# Nanobody variants against (5-formylfuran-3-yl)methyl phosphate synthase

The target is (5-formylfuran-3-yl)methyl phosphate synthase from Candidatus Bathyarchaeota archaeon.

Target sequence: MKLLVSVLDEIEAQEAVEGGVDIVDVKNPVEGALGASLPRIVEAVKKVVPKNVELSMAVGDAPDLPGTVSLAVLGAIQLGVDYVKVGLYGPRTIERAYCLMKEVCEVVKFYGPKTKIVLTGYADFRRVGCLSPQEILKVAEKVDIDVLMIDTKVKDGKSSFEFLDENELKSFTKKAHQMNLTVALAGSLSKNDVMKAGRIGVDIVGFRSTVCGGDRINGRVQRKLVEELTQLVSKF

Starting nanobody, numbered sequentially along the chain: QVQLVESGGGLVRTGGSLRLSCAASGSIISNNNVKWYRQAPGLQREWIATIRPQDSVAYASSVEGRFTGSRENEETVYLYLNNLEPEDTAVYYCEVKDPRKFVSYWGQGTQVTVSS

Predicted complex (target, then binder):
Amino acid sequence: MKLLVSVLDEIEAQEAVEGGVDIVDVKNPVEGALGASLPRIVEAVKKVVPKNVELSMAVGDAPDLPGTVSLAVLGAIQLGVDYVKVGLYGPRTIERAYCLMKEVCEVVKFYGPKTKIVLTGYADFRRVGCLSPQEILKVAEKVDIDVLMIDTKVKDGKSSFEFLDENELKSFTKKAHQMNLTVALAGSLSKNDVMKAGRIGVDIVGFRSTVCGGDRINGRVQRKLVEELTQLVSKF
Amino acid sequence: QVQLVESGGGLVRTGGSLRLSCAASGSIISNNNVKWYRQAPGLQREWIATIRPQDSVAYASSVEGRFTGSRENEETVYLYLNNLEPEDTAVYYCEVKDPRKFVSYWGQGTQVTVSS
Repeated sequence: MKLLVSVLDEIEAQEAVEGGVDIVDVKNPVEGALGASLPRIVEAVKKVVPKNVELSMAVGDAPDLPGTVSLAVLGAIQLGVDYVKVGLYGPRTIERAYCLMKEVCEVVKFYGPKTKIVLTGYADFRRVGCLSPQEILKVAEKVDIDVLMIDTKVKDGKSSFEFLDENELKSFTKKAHQMNLTVALAGSLSKNDVMKAGRIGVDIVGFRSTVCGGDRINGRVQRKLVEELTQLVSKF
Repeated sequence: QVQLVESGGGLVRTGGSLRLSCAASGSIISNNNVKWYRQAPGLQREWIATIRPQDSVAYASSVEGRFTGSRENEETVYLYLNNLEPEDTAVYYCEVKDPRKFVSYWGQGTQVTVSS
């Protein structure tokens, strides 16, 4: 199981790297749960991320606007990230989500075929009115993506486990693995949730608040807290 | 050592059909995505289809509706090329990839030539 840490800038990226993270993820909370960072920030983070650590960025809680989302994905490719994360927020039907993700895949396959595509759904889909994890699995059947991820859309301190139980996440993970996909889990997770993630069998577990001392607003990523998570995650 | 073998290429007329196969011994085909690519002279390699272990298939827009991918058995997948056009002329390759194990195998390719 690999550790992903979401960072806001190169200072936090350096702390996460020194803490032994597997994947540095660049997010902009001002623009949403999967808010896109400015290109100059992504480049600054990239400079401090060594070759043995993968770089991820989000390109939005995506609207149902394939042209806009495809251009954002092209921008992520140009920046040379290893993963591009698309939050499947705006499409409200499987068919609309398929149309969006098909255009994303076409852009990646043509312009940056080494970039891995992360299709992200939301554990709290009921409270925000987007597609369920099961509907996202159906979308993934018809598009060539690399990772299925579950995160939370609303960042109010409630974890993904408050919206999806361990058995639901096990079923999701099994179905994704049967499609030969990697599974990532995030969404306000705590240290105690590493054990649950291990039992579920996810491939990647993602954190921010826990490595910021619990204070998302005023806290910063701390090397020591990342080290503690790295040790816990290595057991799986 | 595992080796992928593409076969079934050839010369066909516009509107014709071919069946390509991708085969390997062992279980690497049954357990993994099989991806099809093509490369025309002077052009970059183009992804055209991904056949998942659960028989679902993703297609590139350029071939959707004309090409069909399927699994024959644990060692062989097919790509059916229908309504072929001169622009489909290329060397066709298969790749077997396990993204969780970071393992990738390639075949040597099979030539498809579509005449007018």

All structures and effects on binding are computed rather than measured, and reflect how a structure prediction model judges each interface.

## 1. Pro99→Tyr

With Pro99→Tyr applied to the binder's CDR3, predicted binding goes up. Proline rests against target Asn180, whereas tyrosine also reaches Leu181 and forms a backbone hydrogen bond to Thr182. Elsewhere, binder Asn33 gains a hydrogen bond to target Asn180, Arg52 a salt bridge with Asp144, and Phe102 a contact with Lys116. Binder Ser56 loses its packing against target Glu141, and Glu64 its hydrogen bond to Tyr98.

Replacing proline frees a backbone NH and loosens the loop's geometry, which may help as much as the aromatic ring does. This variant becomes the baseline.

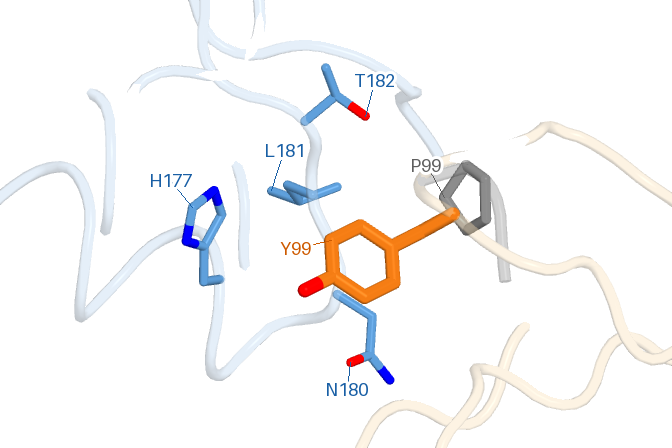
Pro99→Tyr beside target His177, Asn180, Leu181 and Thr182, with the old side chain gray, the new one orange and target residues blue. The close-ups each come from a single predicted structure, whose polar contacts are dashed; the description keeps to bonds found in a majority of the models.

## 2. Asn31→Arg, Ser56→Asn and Phe102→Ile

In silico, the affinity of the variant carrying Asn31→Arg, Ser56→Asn and Phe102→Ile declines sharply relative to the baseline. No reliable binding pose emerges. In the baseline, Asn31 in CDR1 only grazes target Asn180, Ser56 in CDR2 hydrogen-bonds to the Glu141 backbone, and Phe102 in CDR3 lies against Lys116 and Asp146. The substitutions enlarge two side chains and remove a flat ring, but their effects cannot be separated. None is retained.

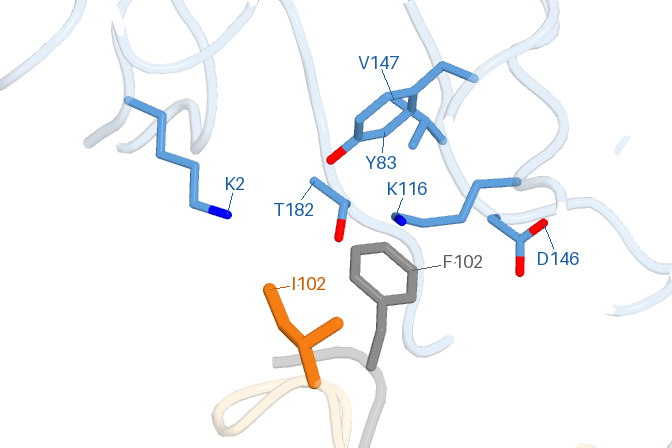
Phe102→Ile, overlaid on the baseline pose, near target Lys2, Lys116, Asp146 and Thr182.

## 3. Lys97→Val

Judged against the baseline, Lys97→Val confers greatly diminished predicted binding. The variant cannot be placed on the target with confidence. Lys97, in CDR3, has no persistent target contact, so the contacts do not explain the loss. A short, branched, uncharged residue might alter the shape or electrostatics of the loop. Lysine stays.

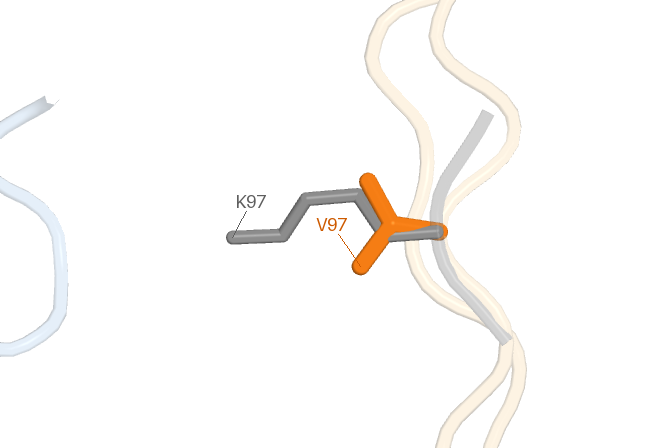
Lys97→Val, overlaid on the baseline pose, with no target residue close enough to be drawn.

## 4. Lys35→Glu

The Lys35→Glu variant is predicted to lose much of its affinity. Its position on the target becomes uncertain. Binder Lys35, in CDR1, forms a salt bridge with target Asp144 while lying near the like-charged Lys109. Reversing the charge could relieve that repulsion, but would set one carboxylate against another. Pairing with Asp144 appears to matter more, and the baseline is unchanged.

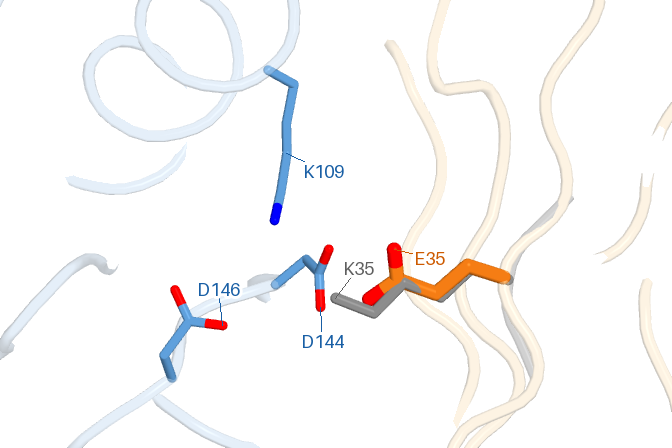
Lys35→Glu, overlaid on the baseline pose, with target Lys109, Asp144 and Asp146.

## 5. Arg52→Gln

The Arg52→Gln variant's computed affinity for the target decreases steeply. The model finds no dependable pose. Arg52, in CDR2, hydrogen-bonds to the backbone of target Val143 and Met179 and forms a salt bridge with Asp144. Glutamine can donate hydrogen bonds but is shorter and neutral, so the site probably needs reach, positive charge or both. The substitution is discarded.

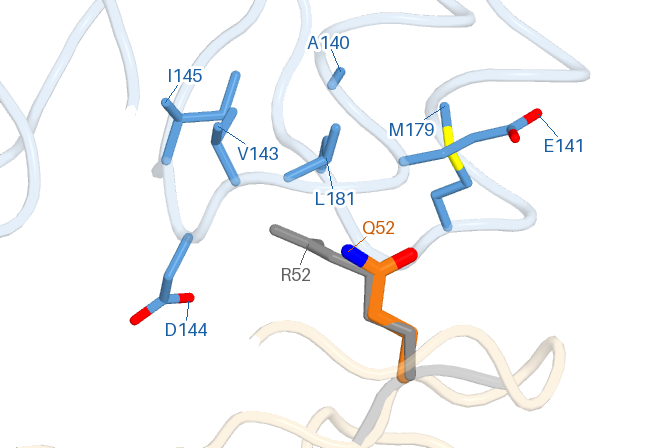
Arg52→Gln, overlaid on the baseline pose, among target Ala140, Val143, Asp144 and Met179.

## 6. Arg52→Lys

If Arg52→Lys is applied to the binder, binding is expected to go up. Lysine keeps the hydrogen bond to the target's Val143 backbone, adds one to the Ala140 backbone and packs against Glu141. It gives up arginine's bond to Met179 and the salt bridge with Asp144.

That salt bridge is therefore dispensable in the model. Taken with the glutamine result, this suggests that the site favors a long, cationic side chain, and that a compact ammonium group suits the backbone carbonyls at this helix end. The baseline now carries Lys52 and Tyr99.

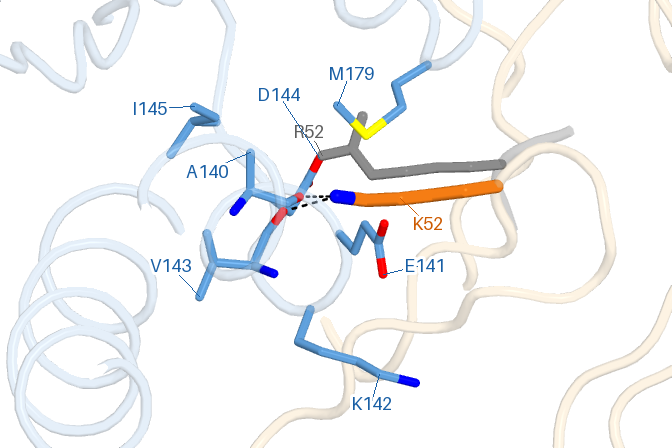
Arg52→Lys beside target Ala140, Glu141, Val143, Asp144 and Met179.

## 7. Asn32→Tyr

In silico, the Asn32→Tyr variant's affinity is on par with the baseline. This CDR1 position goes from brushing target Asn180 to packing against it. Binder Asn31 and Asn33 gain backbone hydrogen bonds to Asn180, and Asn33 also bonds to the Met179 backbone. However, Asn33 loses its earlier hydrogen bond to Asn180, and binder Phe102 leaves target Asp146. The gains and losses seem to cancel, and Asn32 is kept.

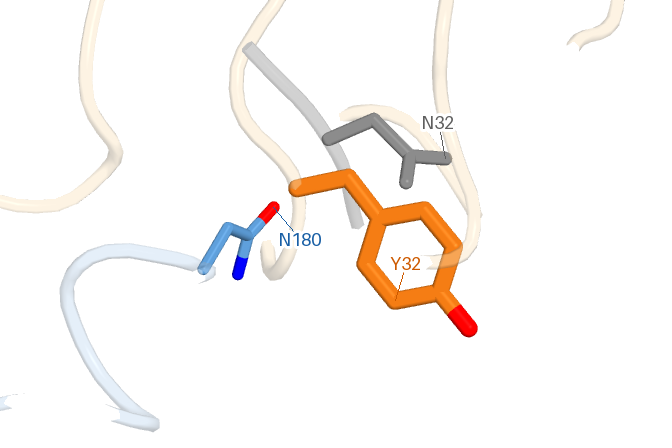
Asn32→Tyr next to target Asn180.

## 8. Phe102→Glu

Compared with the baseline, Phe102→Glu confers much weaker modelled binding. No convincing pose is obtained. The binder's phenylalanine packs against target Lys116 and Asp146. Glutamate could pair with the lysine, but in this loop context the loss of the ring and the nearby acidic residue may outweigh that attraction. The variant is set aside.

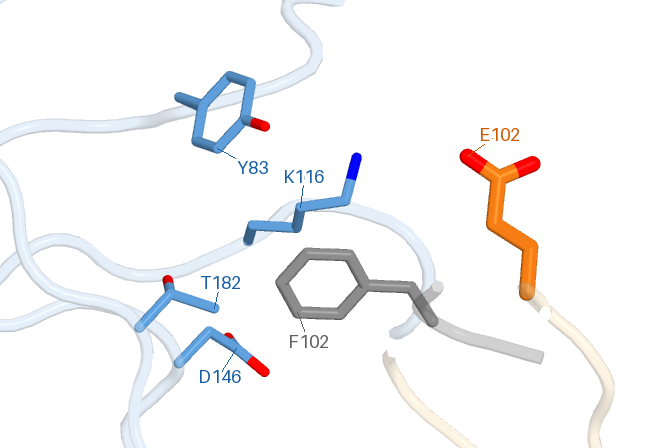
Phe102→Glu, overlaid on the baseline pose, with target Tyr83, Lys116, Asp146 and Thr182.

## 9. Tyr99→Trp

The Tyr99→Trp variant suffers a large predicted loss of affinity. It does not settle into a well-defined pose. Binder Tyr99 lies along target Asn180, Leu181 and Thr182, and the broader indole ring may be too bulky to fit there. Tyrosine remains in the baseline.

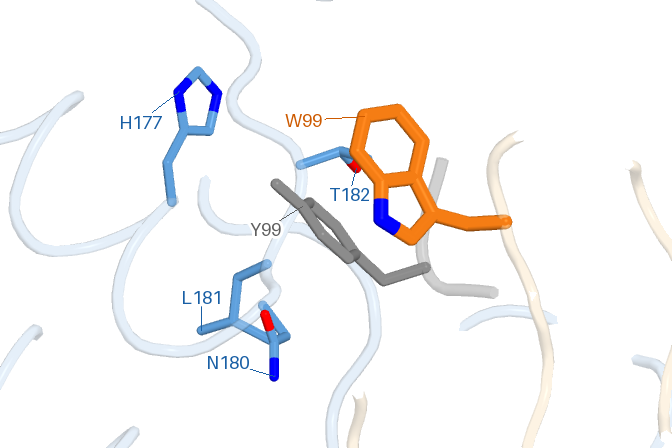
Tyr99→Trp, overlaid on the baseline pose, near target His177, Asn180, Leu181 and Thr182.

## 10. Asn32→Ser

The Asn32→Ser variant's predicted affinity for the target decreases greatly. Serine, like asparagine, makes only glancing contact with target Asn180, so the local contacts do not account for the drop. Binder Phe102 loses its packing against target Lys116 and Asp146, and Asn33 trades its hydrogen bond to Asn180 for packing. Binder Lys97 gains a salt bridge with Asp146 and a backbone hydrogen bond to Asn180. The effect may be indirect, through repositioning of the loops. Serine is not adopted.

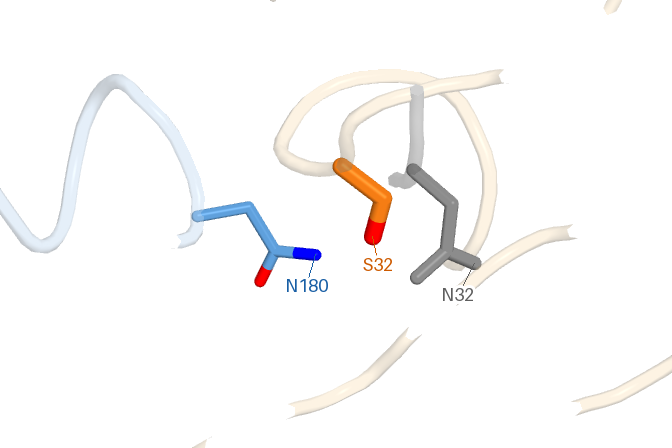
Asn32→Ser next to target Asn180.

## 11. Asn32→Ser, Val57→Thr and Tyr99→Asn

When Asn32→Ser, Val57→Thr and Tyr99→Asn are applied together, predicted binding goes down. Ser32 remains at the fringe of target Asn180. Thr57, in CDR2, skims Glu141 and Lys142, where valine skimmed only Lys142. Asn99 gives up tyrosine's packing against Leu181 and Thr182 but hydrogen-bonds to Asn180 and Thr182.

Binder Arg100 gains contact with target His177, while the Asn33 hydrogen bond and the Phe102 packing are again lost. The decline is milder than with Asn32→Ser alone, although neither added substitution can be credited individually. The baseline stands.

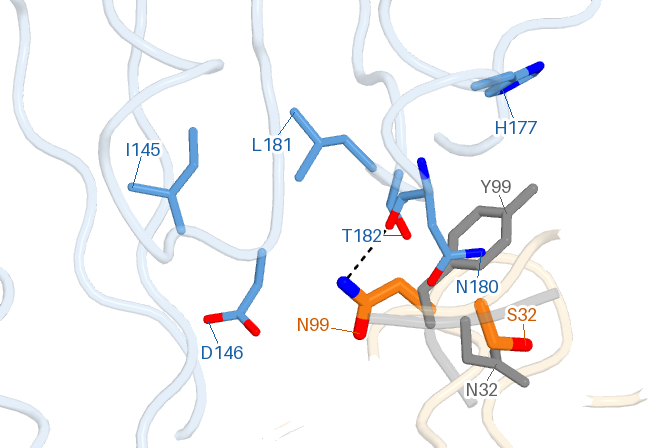
Tyr99→Asn and Asn32→Ser near target Asp146, His177, Asn180, Leu181 and Thr182.

## 12. Thr50→Ile

In silico, the Thr50→Ile variant's affinity falls far below that of the baseline. The complex is no longer predicted with confidence. Thr50, in CDR2, both packs against target Asp144 and hydrogen-bonds to it. Isoleucine keeps the branching but replaces the hydroxyl with a larger hydrocarbon group, probably crowding the carboxylate and depriving it of a partner. Threonine is retained.

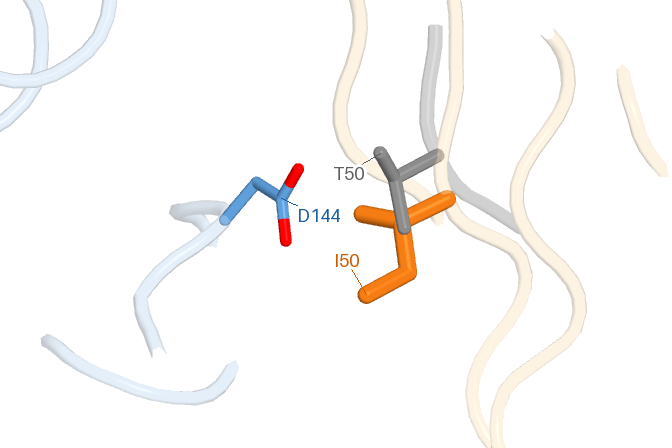
Thr50→Ile, overlaid on the baseline pose, beside target Asp144.

## 13. Gln54→Asn, Tyr99→Asn and Phe102→Glu

Judged against the baseline, the combination of Gln54→Asn, Tyr99→Asn and Phe102→Glu confers improved predicted binding. In CDR2, Gln54 has no lasting contact, whereas Asn54 packs against target Gln178 and forms a hydrogen bond with it, backbone to backbone. Asn99 covers less of the target than tyrosine but hydrogen-bonds to the Asn180 backbone. Glu102 replaces ring packing with a salt bridge to target Lys116, despite lying near the target's Glu54.

Binder Ser56 regains packing against target Glu141, Lys97 adds a backbone hydrogen bond to Asn180, and Asn33 switches from hydrogen bonding to packing on Asn180. Because Phe102→Glu alone is strongly unfavorable, its effect appears to depend on context. The smaller residue at binder position 99 may let glutamate approach Lys116, but no variant isolates this. All three substitutions enter the baseline.

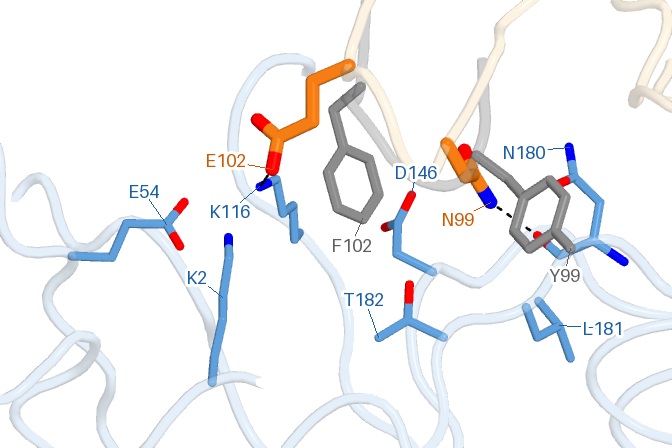
Tyr99→Asn and Phe102→Glu with target Glu54, Lys116, Asp146, Asn180 and Thr182.

## 14. Asn32→Tyr

On the updated baseline, the Asn32→Tyr variant keeps about the same computed affinity. Both side chains make only marginal contact with target Asn180. Binder Arg100 gains packing against Asn180, while Asn99 loses its hydrogen bond to that residue's backbone. Tyrosine again seems to redistribute contacts without net benefit and is not carried forward.

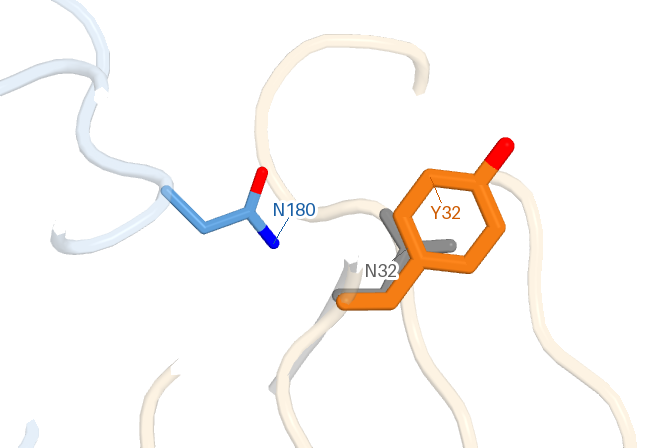
Asn32→Tyr beside target Asn180.

## 15. Ile29→Leu, Asp55→Gly and Lys97→Val

With Ile29→Leu, Asp55→Gly and Lys97→Val, the binder's predicted affinity decreases substantially. No trustworthy pose results. Ile29 in CDR1 and Asp55 in CDR2 have no regular target contacts, and Lys97 bonds to target Asn180 only through its backbone, so the contacts explain little. Lys97→Val is a plausible contributor given its earlier result, though the other two substitutions may also disturb their loops. None is kept.

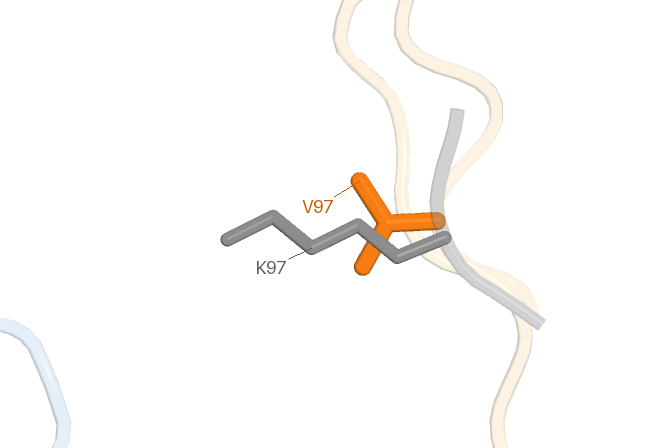
Lys97→Val, overlaid on the baseline pose, with no target residue near enough to appear.

## Final design and target preferences

The best design is variant 13, which differs from the start by Arg52→Lys, Gln54→Asn, Pro99→Asn and Phe102→Glu. It is predicted to bind far better than the starting nanobody, with moderate confidence in the modelled interface.

Final sequence: QVQLVESGGGLVRTGGSLRLSCAASGSIISNNNVKWYRQAPGLQREWIATIKPNDSVAYASSVEGRFTGSRENEETVYLYLNNLEPEDTAVYYCEVKDNRKEVSYWGQGTQVTVSS

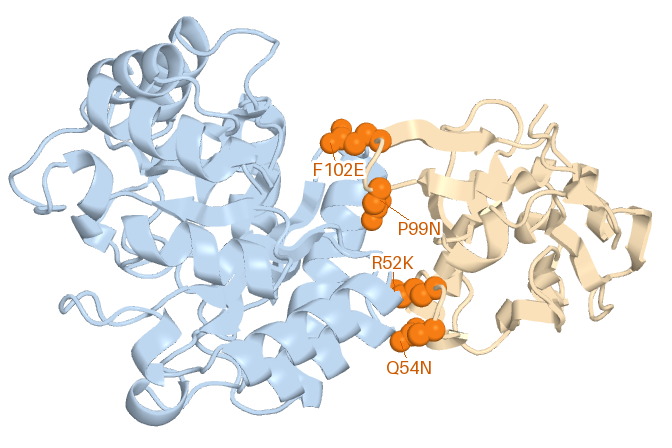
The final complex, with the target pale blue, the binder pale orange and the side chains that differ from the start as orange spheres.

The predictions favor a binder that meets target Asp144 with a positive charge at position 35 and a small hydroxyl-bearing side chain at 50. At binder position 52 they favor a long cation, lysine over arginine, directed at the backbone of target Ala140 and Val143.

Target residues 177 to 180 form a second focus, contacted by binder Asn33, Lys52, Pro53, Asn54, Lys97, Asn99 and Arg100, the last of which also pairs with target Asp203. Binder position 99 accommodates tyrosine or, in combination, asparagine. Glu102 opposite target Lys116 is favored only in the variant that also carries Asn54 and Asn99. The framework adds contacts that no variant tests: binder Gln44 with target Phe110, Trp47 with Lys109 and Asp144, Ser61 with Glu106, and Glu64 with Tyr98 and Lys102.

In the binder, the predictions disfavor an acid at 35, isoleucine at 50, neutral glutamine at 52 and tryptophan at 99. They also disfavor serine at 32 and valine at 97, so a side chain with little direct target contact is not necessarily free to change.